Side-chain substitutions in a nanobody designed against an FMN-binding general stress protein

The target is a general stress protein from Actinomycetota with an FMN-binding split barrel domain, and its sequence here may cover only one domain: MVRRRGIRAHRASVDVWLDVARATMRARYCLCITDAPGGPRARAVQPFRPDDDLVVHFGTSPHSRKAAEIRRSGRVVLSYLRERDGACVTVRCAAEMLEDAAARRRWFMPFWRAFWPAGPDDPAFVVVRCVPFEIELWDARRRVTPPPFGLAQARLVRDPGGEWRIAAA

The starting binder is a 117-residue nanobody (VHH): QVQLAESGGGLVQPGGSLRLSCSASGGSGIIQFMGWYRQAPGKQRELVASIMLLDDGVTNYADSVKGRFTISRDNVEKRVYLEMNNLKPEDTAVYYCNAGISGTQYWGQGTQVTVSS

Folding the sequences together gives this model.
Amino acid sequence: MVRRRGIRAHRASVDVWLDVARATMRARYCLCITDAPGGPRARAVQPFRPDDDLVVHFGTSPHSRKAAEIRRSGRVVLSYLRERDGACVTVRCAAEMLEDAAARRRWFMPFWRAFWPAGPDDPAFVVVRCVPFEIELWDARRRVTPPPFGLAQARLVRDPGGEWRIAAA
Amino acid sequence: QVQLAESGGGLVQPGGSLRLSCSASGGSGIIQFMGWYRQAPGKQRELVASIMLLDDGVTNYADSVKGRFTISRDNVEKRVYLEMNNLKPEDTAVYYCNAGISGTQYWGQGTQVTVSS
């Protein structure tokens, strides 16, 4: 990436940190953390790789406890860990259930026919779309270990217009 | 190498009950789901019941077995059970354990269930 003094230094840091977060967000599993009565609940889900805007999709059951919690709050936190890299990425998202036929066909994996034999039309199958608005990350391998002493987390926040910026931790 | 071991099949009278068990051994991947399919002579293999071992343990049942069959898991071991109640002659089939592990499906050898007078 080519740098220009001042303006590009801030933008370059954003792009670098987004790329670092994206690398860990390719993990096969993540924790899906929801708001629930009595405090947050977490469980593992199988997310698809994020798109260029870091939007994440995953398949689940519309009758699951997490589905009810997501419908109530409209929010989810996705947490990714890659121990070998010393990397943790936590993503706060607006979340919605996608129940239309086009979304279901787009995101249904053939492997899932063993659980959902009717395929994308199975009524026990739904897609959750997670649109990130805040990312916190720490990544030893890729040297995202902000001072002092690597104790602070890198934090990115997305404006309503879709622009990412670095924010104070 | 992942291996699935079924047990509990047999001969039973109509209205009777059986419990099938399936255990997974070998392999190092996280089990995504386990469940049961069945195949009767001259028919295609069909889902009976499945349970997500991730994702809050949600279940999926064939309509023909809802209310009669229950799938459950062992909280400690890589094992699932199929409790089959009020068995009917049309439940006669070979029952296969199925598991999804790290994006790959595995199948057991099958166990015969026969419902006959």

Both chains are numbered sequentially, with no antibody numbering scheme. All structures are predicted, and each substitution's effect is inferred from a computed interface score rather than measured.

The target site has three parts. A helix presents F111, W112, A114 and F115, followed by W116 and P117, forming a largely nonpolar surface. A basic, polar region comprises R43, T60, S61, S64, R65 and K66, along with the backbone of A44. A mixed patch consists of R28, Y29 and Q46. In the starting complex, binder F33, Y37, S50, M52, N60 and Q105 meet the helix, and binder D55 and D56 form salt bridges in the basic region. Binder I30, Q32, L54 and S102 reach the mixed patch. Each mutant is built from and compared with the best design so far, the incumbent.

The F33Y/S102Y mutant is far inferior by the score. In the incumbent, F33 of CDR1 rests against target F111, A114 and F115, and the backbone of S102 in CDR3 hydrogen-bonds to target R28. The substitutions add a hydroxyl in a nonpolar setting and a large ring in place of a small side chain. Either could be responsible, and the mutant cannot be placed reliably on the target.

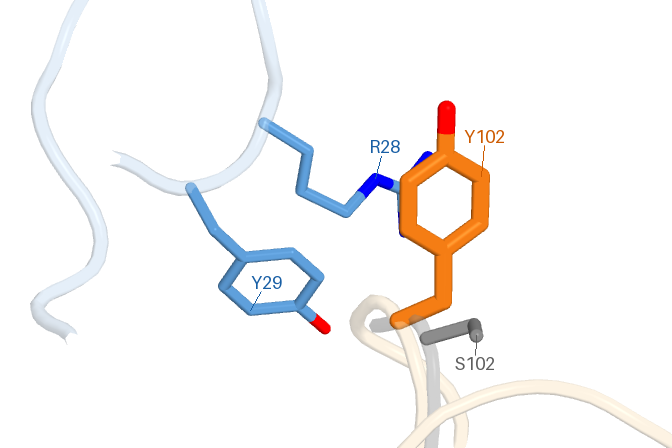
S102Y is overlaid on the incumbent's pose near target R28 and Y29, with the old side chain gray, the new one orange and target residues blue. Only one of the repeated predictions is pictured each time, with dashes for its possible hydrogen bonds; only those that persist from model to model count as bonds in the text.

S50D/G100V also scores as far inferior. Binder S50 in CDR2 lies against target F115, while G100 in CDR3 only grazes target F111. A carboxylate beside an aromatic ring may be costly to bury, and valine may crowd or restrict the loop. Without a dependable model of the mutant complex, both explanations are tentative.

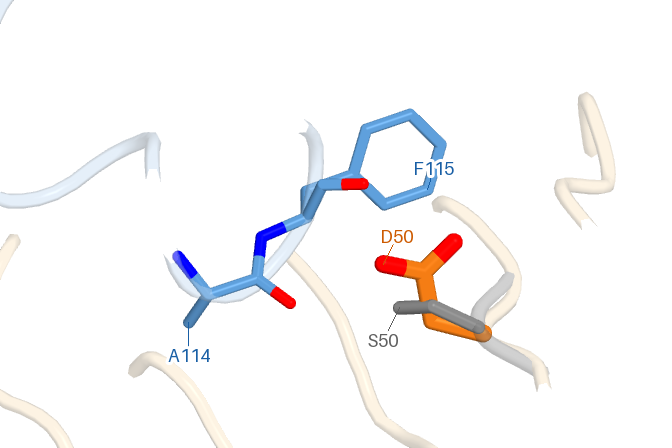
S50D is overlaid on the incumbent's pose beside target A114 and F115.

With F33V alone, the design is far inferior to the incumbent. Its binding orientation becomes uncertain, so the new contacts are unknown. Valine is hydrophobic but probably too short to span target F111, A114 and F115 as the phenyl ring does, which suggests that hydrophobicity alone is insufficient here.

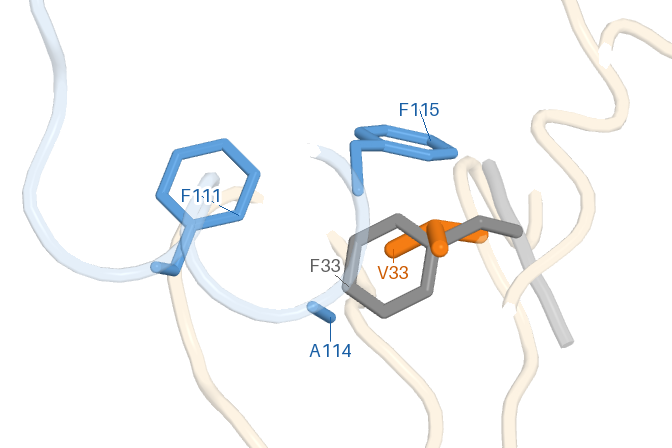
F33V is shown with target F111, A114 and F115.

The score places D55Y/N98S far below the incumbent. Binder D55 in CDR2 makes a backbone-to-backbone hydrogen bond with target A44, a hydrogen bond with T60 and a salt bridge with K66, whereas N98 in CDR3 hardly reaches target A114. No trustworthy arrangement emerges for the mutant. Replacing the well-connected acid with a bulky neutral ring is the likelier cause, although the substitutions are not separated.

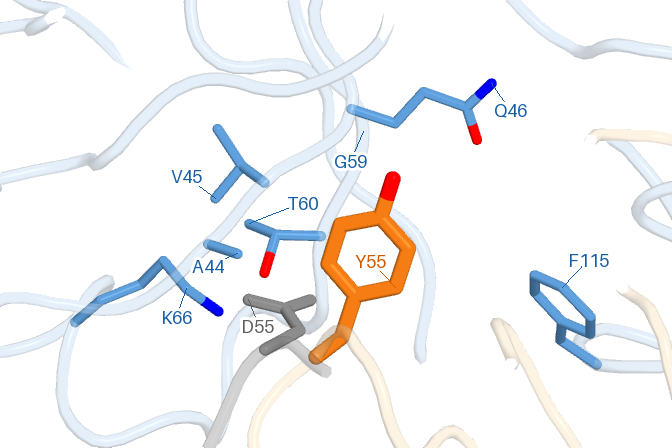
D55Y is shown among target residues including A44, T60 and K66.

M52F/T104M is likewise far inferior by the score. Binder M52 in CDR2 fits against target F115 and W116, and T104 in CDR3 has only marginal contact with target F111. A rigid ring may fit less well than flexible methionine at position 52, but the mutant's placement is too uncertain to assign the loss to either change.

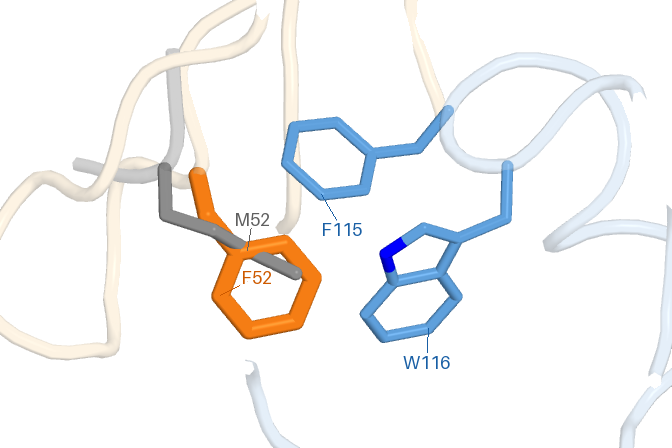
M52F is shown beside target F115 and W116.

For D55E/S102A/Q105K, the result is far inferior. Glutamate keeps the charge of binder D55 but extends it, possibly spoiling the geometry with target T60 and K66. Alanine removes the hydroxyl of binder S102, and lysine introduces a charge where Q105 of CDR3 lies against target F111 and A114. The prediction offers no reliable complex in which to distinguish these effects.

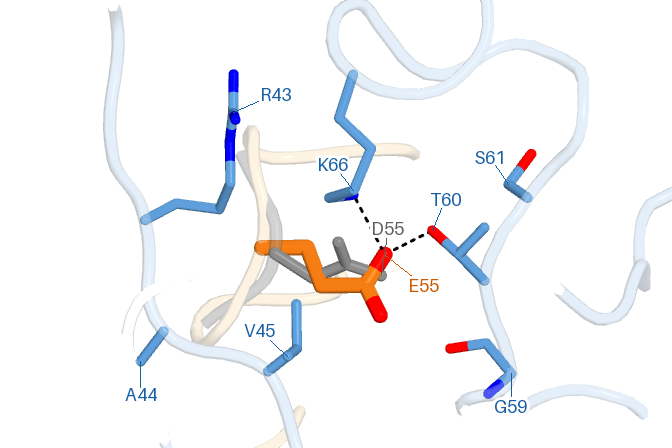
D55E is shown with target residues including R43, A44, T60 and K66.

G103S leaves the score essentially unchanged. This CDR3 glycine skims target R28 and F111, and serine makes fuller contact with F111. Binder Q32 gains a hydrogen bond to target W112 but loses its packing against Y29, and binder L54 picks up target V45. The rearrangement brings no evident net benefit, and the starting design remains the incumbent.

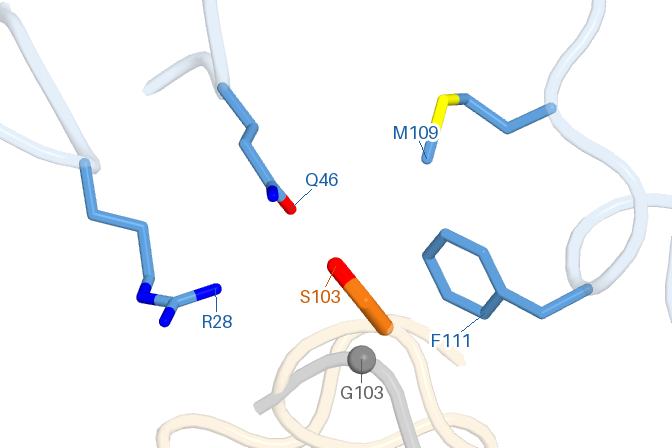
G103S is shown with target R28, Q46, M109 and F111.

N98Q/Q105N is far superior by the score and becomes the incumbent. In CDR3, the longer Q98 now packs against target A114, which asparagine scarcely reached. The shorter N105 exchanges packing against target F111 and A114 for a hydrogen bond to the F111 backbone, while binder Q32 loses its packing against target Y29. The amide lengths appear better matched to the helix, although the gain can be credited only to the pair.

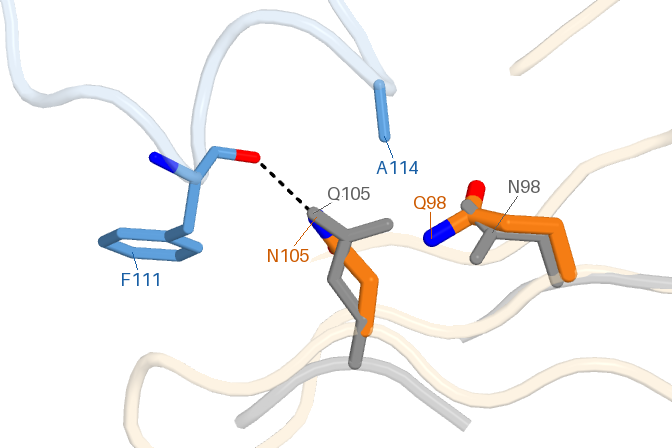
N98Q and Q105N are shown with target F111 and A114.

F33W scores level with the incumbent and is not retained. The indole keeps the contacts with target F111, A114 and F115 and adds W112, and binder L54 gains target V45. However, binder M52 loses target W116 and binder Q98 loses target A114. The larger ring seems to be accommodated at some expense to other contacts.

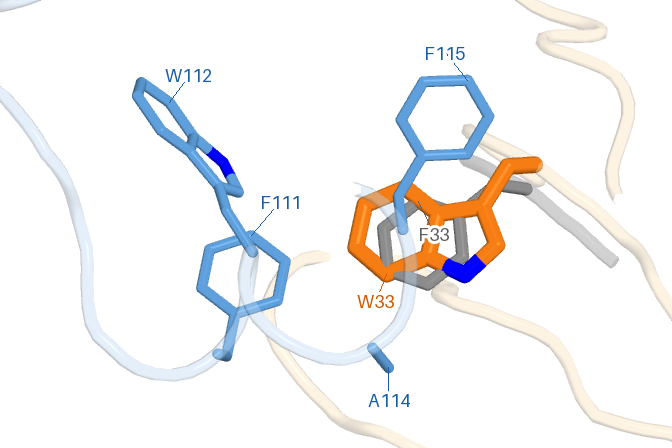
F33W is shown with target F111, W112, A114 and F115.

D55V/V58M/N105W proves far inferior by the score. Valine cannot preserve the salt bridge from binder D55 to target K66. Methionine lengthens a CDR2 side chain that sits against target S61, S64 and F115, and tryptophan replaces the amide bonded to the backbone of target F111. Any of these could be disruptive, and the mutant's position on the target is unresolved.

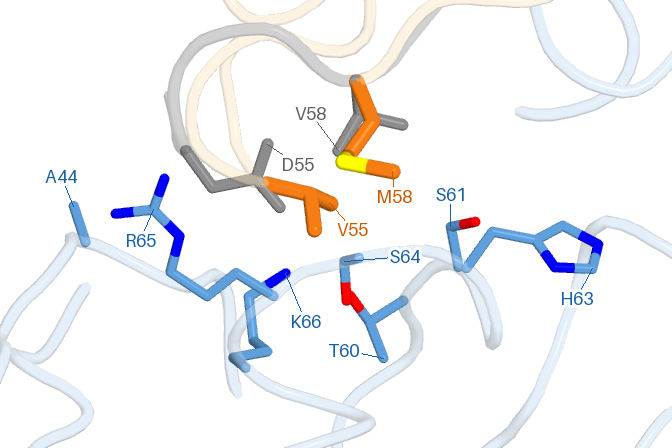
D55V and V58M are overlaid on the incumbent's pose near target residues including T60, S61, S64 and K66.

By the score, F33L/G103S is inferior. Leucine retains target F111 but loses A114 and F115. New contacts do not compensate: binder S103 hydrogen-bonds to target Q46, binder S103 and N105 pack against target F111, and binder D55 bonds to the backbone of target S61. Since G103S alone is neutral in the starting design, reduced coverage of the helix by leucine is the probable cause, consistent with F33V.

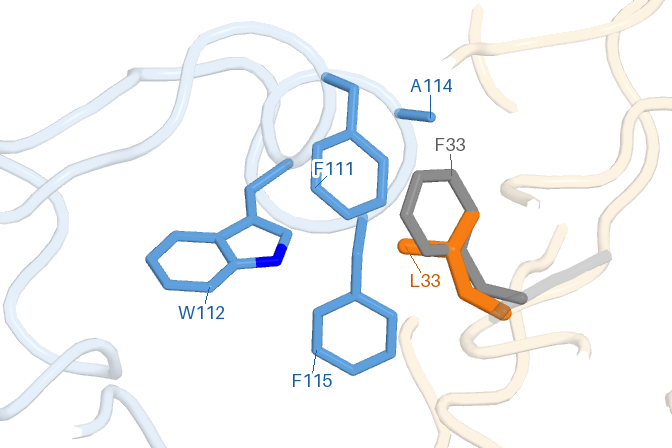
F33L is shown with target F111, W112, A114 and F115.

S102D is superior by the score and is carried forward. In the incumbent, binder S102 only brushes target R28. Aspartate packs against that arginine, bonds to it through the binder backbone and hydrogen-bonds to target Y29, as binder Q32 now also does. An acid plausibly suits the positive charge of target R28, although no salt bridge appears in this model.

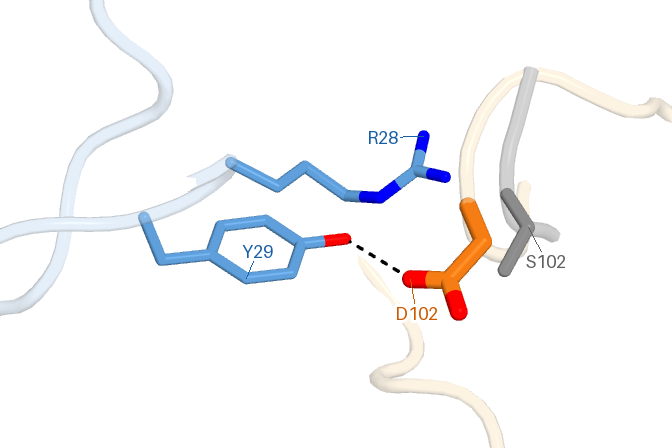
S102D is shown with target R28 and Y29.

V58T makes no appreciable difference to the score and is set aside. Threonine, similar in shape to valine, keeps contact with target S61 but loses S64. Binder D55 gives up its hydrogen bond to target T60 while gaining packing against K66, and binder N60 no longer packs against target F115. This partly polar position seems to accept either small branched residue.

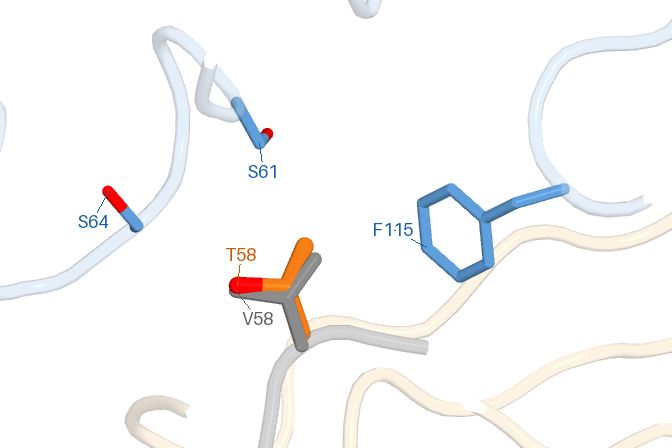
V58T is shown with target S61, S64 and F115.

On its own, M52F is inferior to the incumbent. Phenylalanine touches target F115 and W116 just as methionine does, and the only loss is the hydrogen bond from binder Q32 to target Y29. The contacts do not clearly explain the result, though a flexible chain may adapt better to these rings.

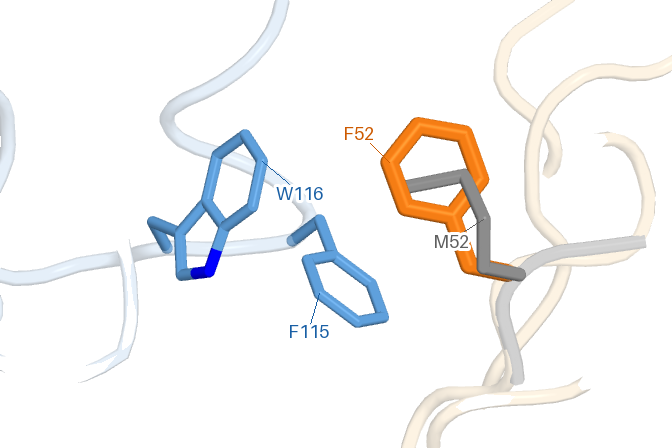
M52F is shown against target F115 and W116.

D55N also scores as inferior. The binder's aspartate hydrogen-bonds to target T60 and pairs with the charge of K66. Asparagine packs against and hydrogen-bonds to that lysine, but loses both original interactions. Because the side chains are nearly equal in size, the comparison suggests that the negative charge itself matters.

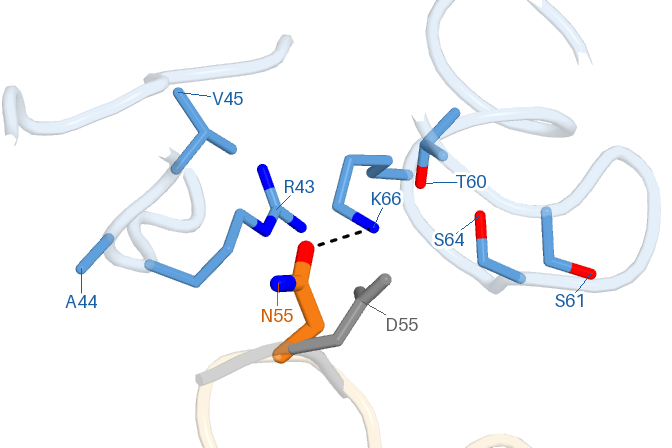
D55N is shown with target residues including T60, S61 and K66.

The Q32I/L54I/G103P mutant is superior by the score and replaces the incumbent. In CDR1, I32 packs against target Y29, Q46 and F111 but forfeits glutamine's hydrogen bonds to Y29 and Q46. In CDR2, I54 keeps leucine's contacts with target Y29, A44 and V45. Binder P103 has little contact with the target, but neighboring D102 trades its packing on target R28 and bond to Y29 for packing on F111 and a bond to Q46. Binder D56 also gains packing against target R43. Proline may favor a useful CDR3 conformation, but its contribution is not isolated.

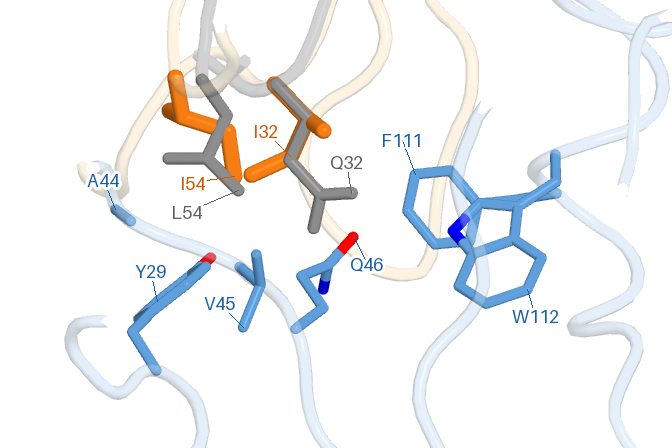
Q32I and L54I are shown with target Y29, A44, V45, Q46, F111 and W112.

The reversion I32Q is superior by the score and is kept. Glutamine still packs against target Y29 and F111 and also hydrogen-bonds to Y29, Q46 and W112, so an amide appears to suit these polar groups better than a hydrocarbon does. Binder D56 gains target S64, while binder I54 loses target V45. The preceding improvement therefore probably comes from L54I, G103P or both, in spite of Q32I.

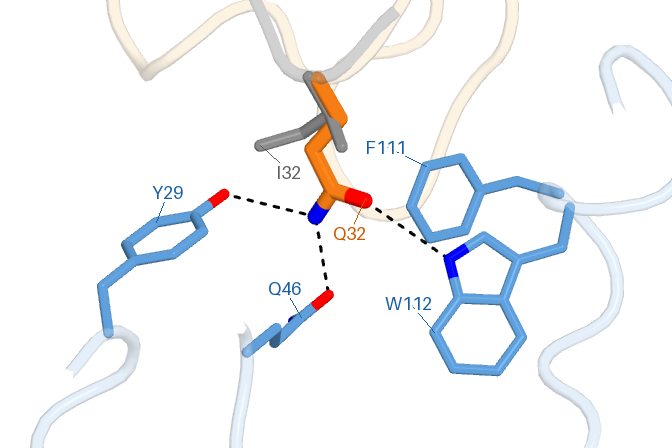
I32Q is shown with target Y29, Q46, F111 and W112.

The best design overall carries L54I/N98Q/S102D/G103P/Q105N, has a confidently predicted interface and is far superior to the start by the score: QVQLAESGGGLVQPGGSLRLSCSASGGSGIIQFMGWYRQAPGKQRELVASIMLIDDGVTNYADSVKGRFTISRDNVEKRVYLEMNNLKPEDTAVYYCQAGIDPTNYWGQGTQVTVSS

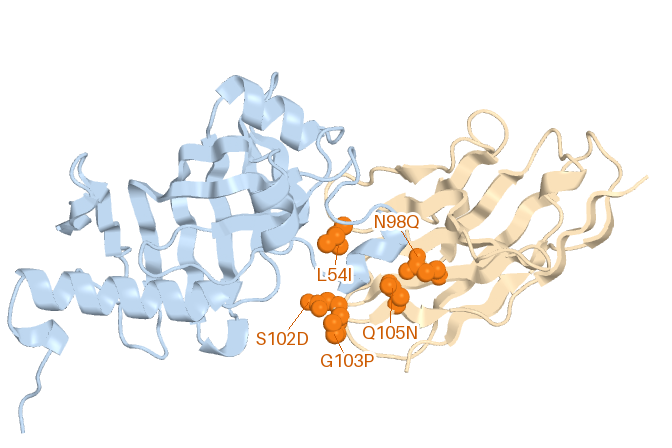
The final complex is shown with the target pale blue, the binder pale orange and the side chains that differ from the start as orange spheres.

The predictions favor a binder that covers the target helix with nonpolar side chains and meets the basic region with acids. Binder position 33 does best with a large, largely nonpolar ring, either phenylalanine or tryptophan, and position 52 prefers methionine to phenylalanine. Aspartate is favored at binder position 55, facing target T60 and K66. Binder D56 adds salt bridges to target R43 and K66, although no alternative is tested there. Valine and threonine serve about equally at binder position 58.

Around this core, the predictions favor glutamine at binder position 32 for its hydrogen bonds, and the binder pair Q98 and N105 against target A114 and F111. They also favor aspartate at binder position 102, which forms a salt bridge with target R28 in the final model. Binder I54 and P103 are supported only jointly. The changes to avoid in the binder are smaller aliphatic residues at 33, phenylalanine at 52, loss of the charge at 55 and loss of the amide at 32. Tyrosine at 33, aspartate at 50 and glutamate at 55 are also suspect, but each is seen only alongside other substitutions.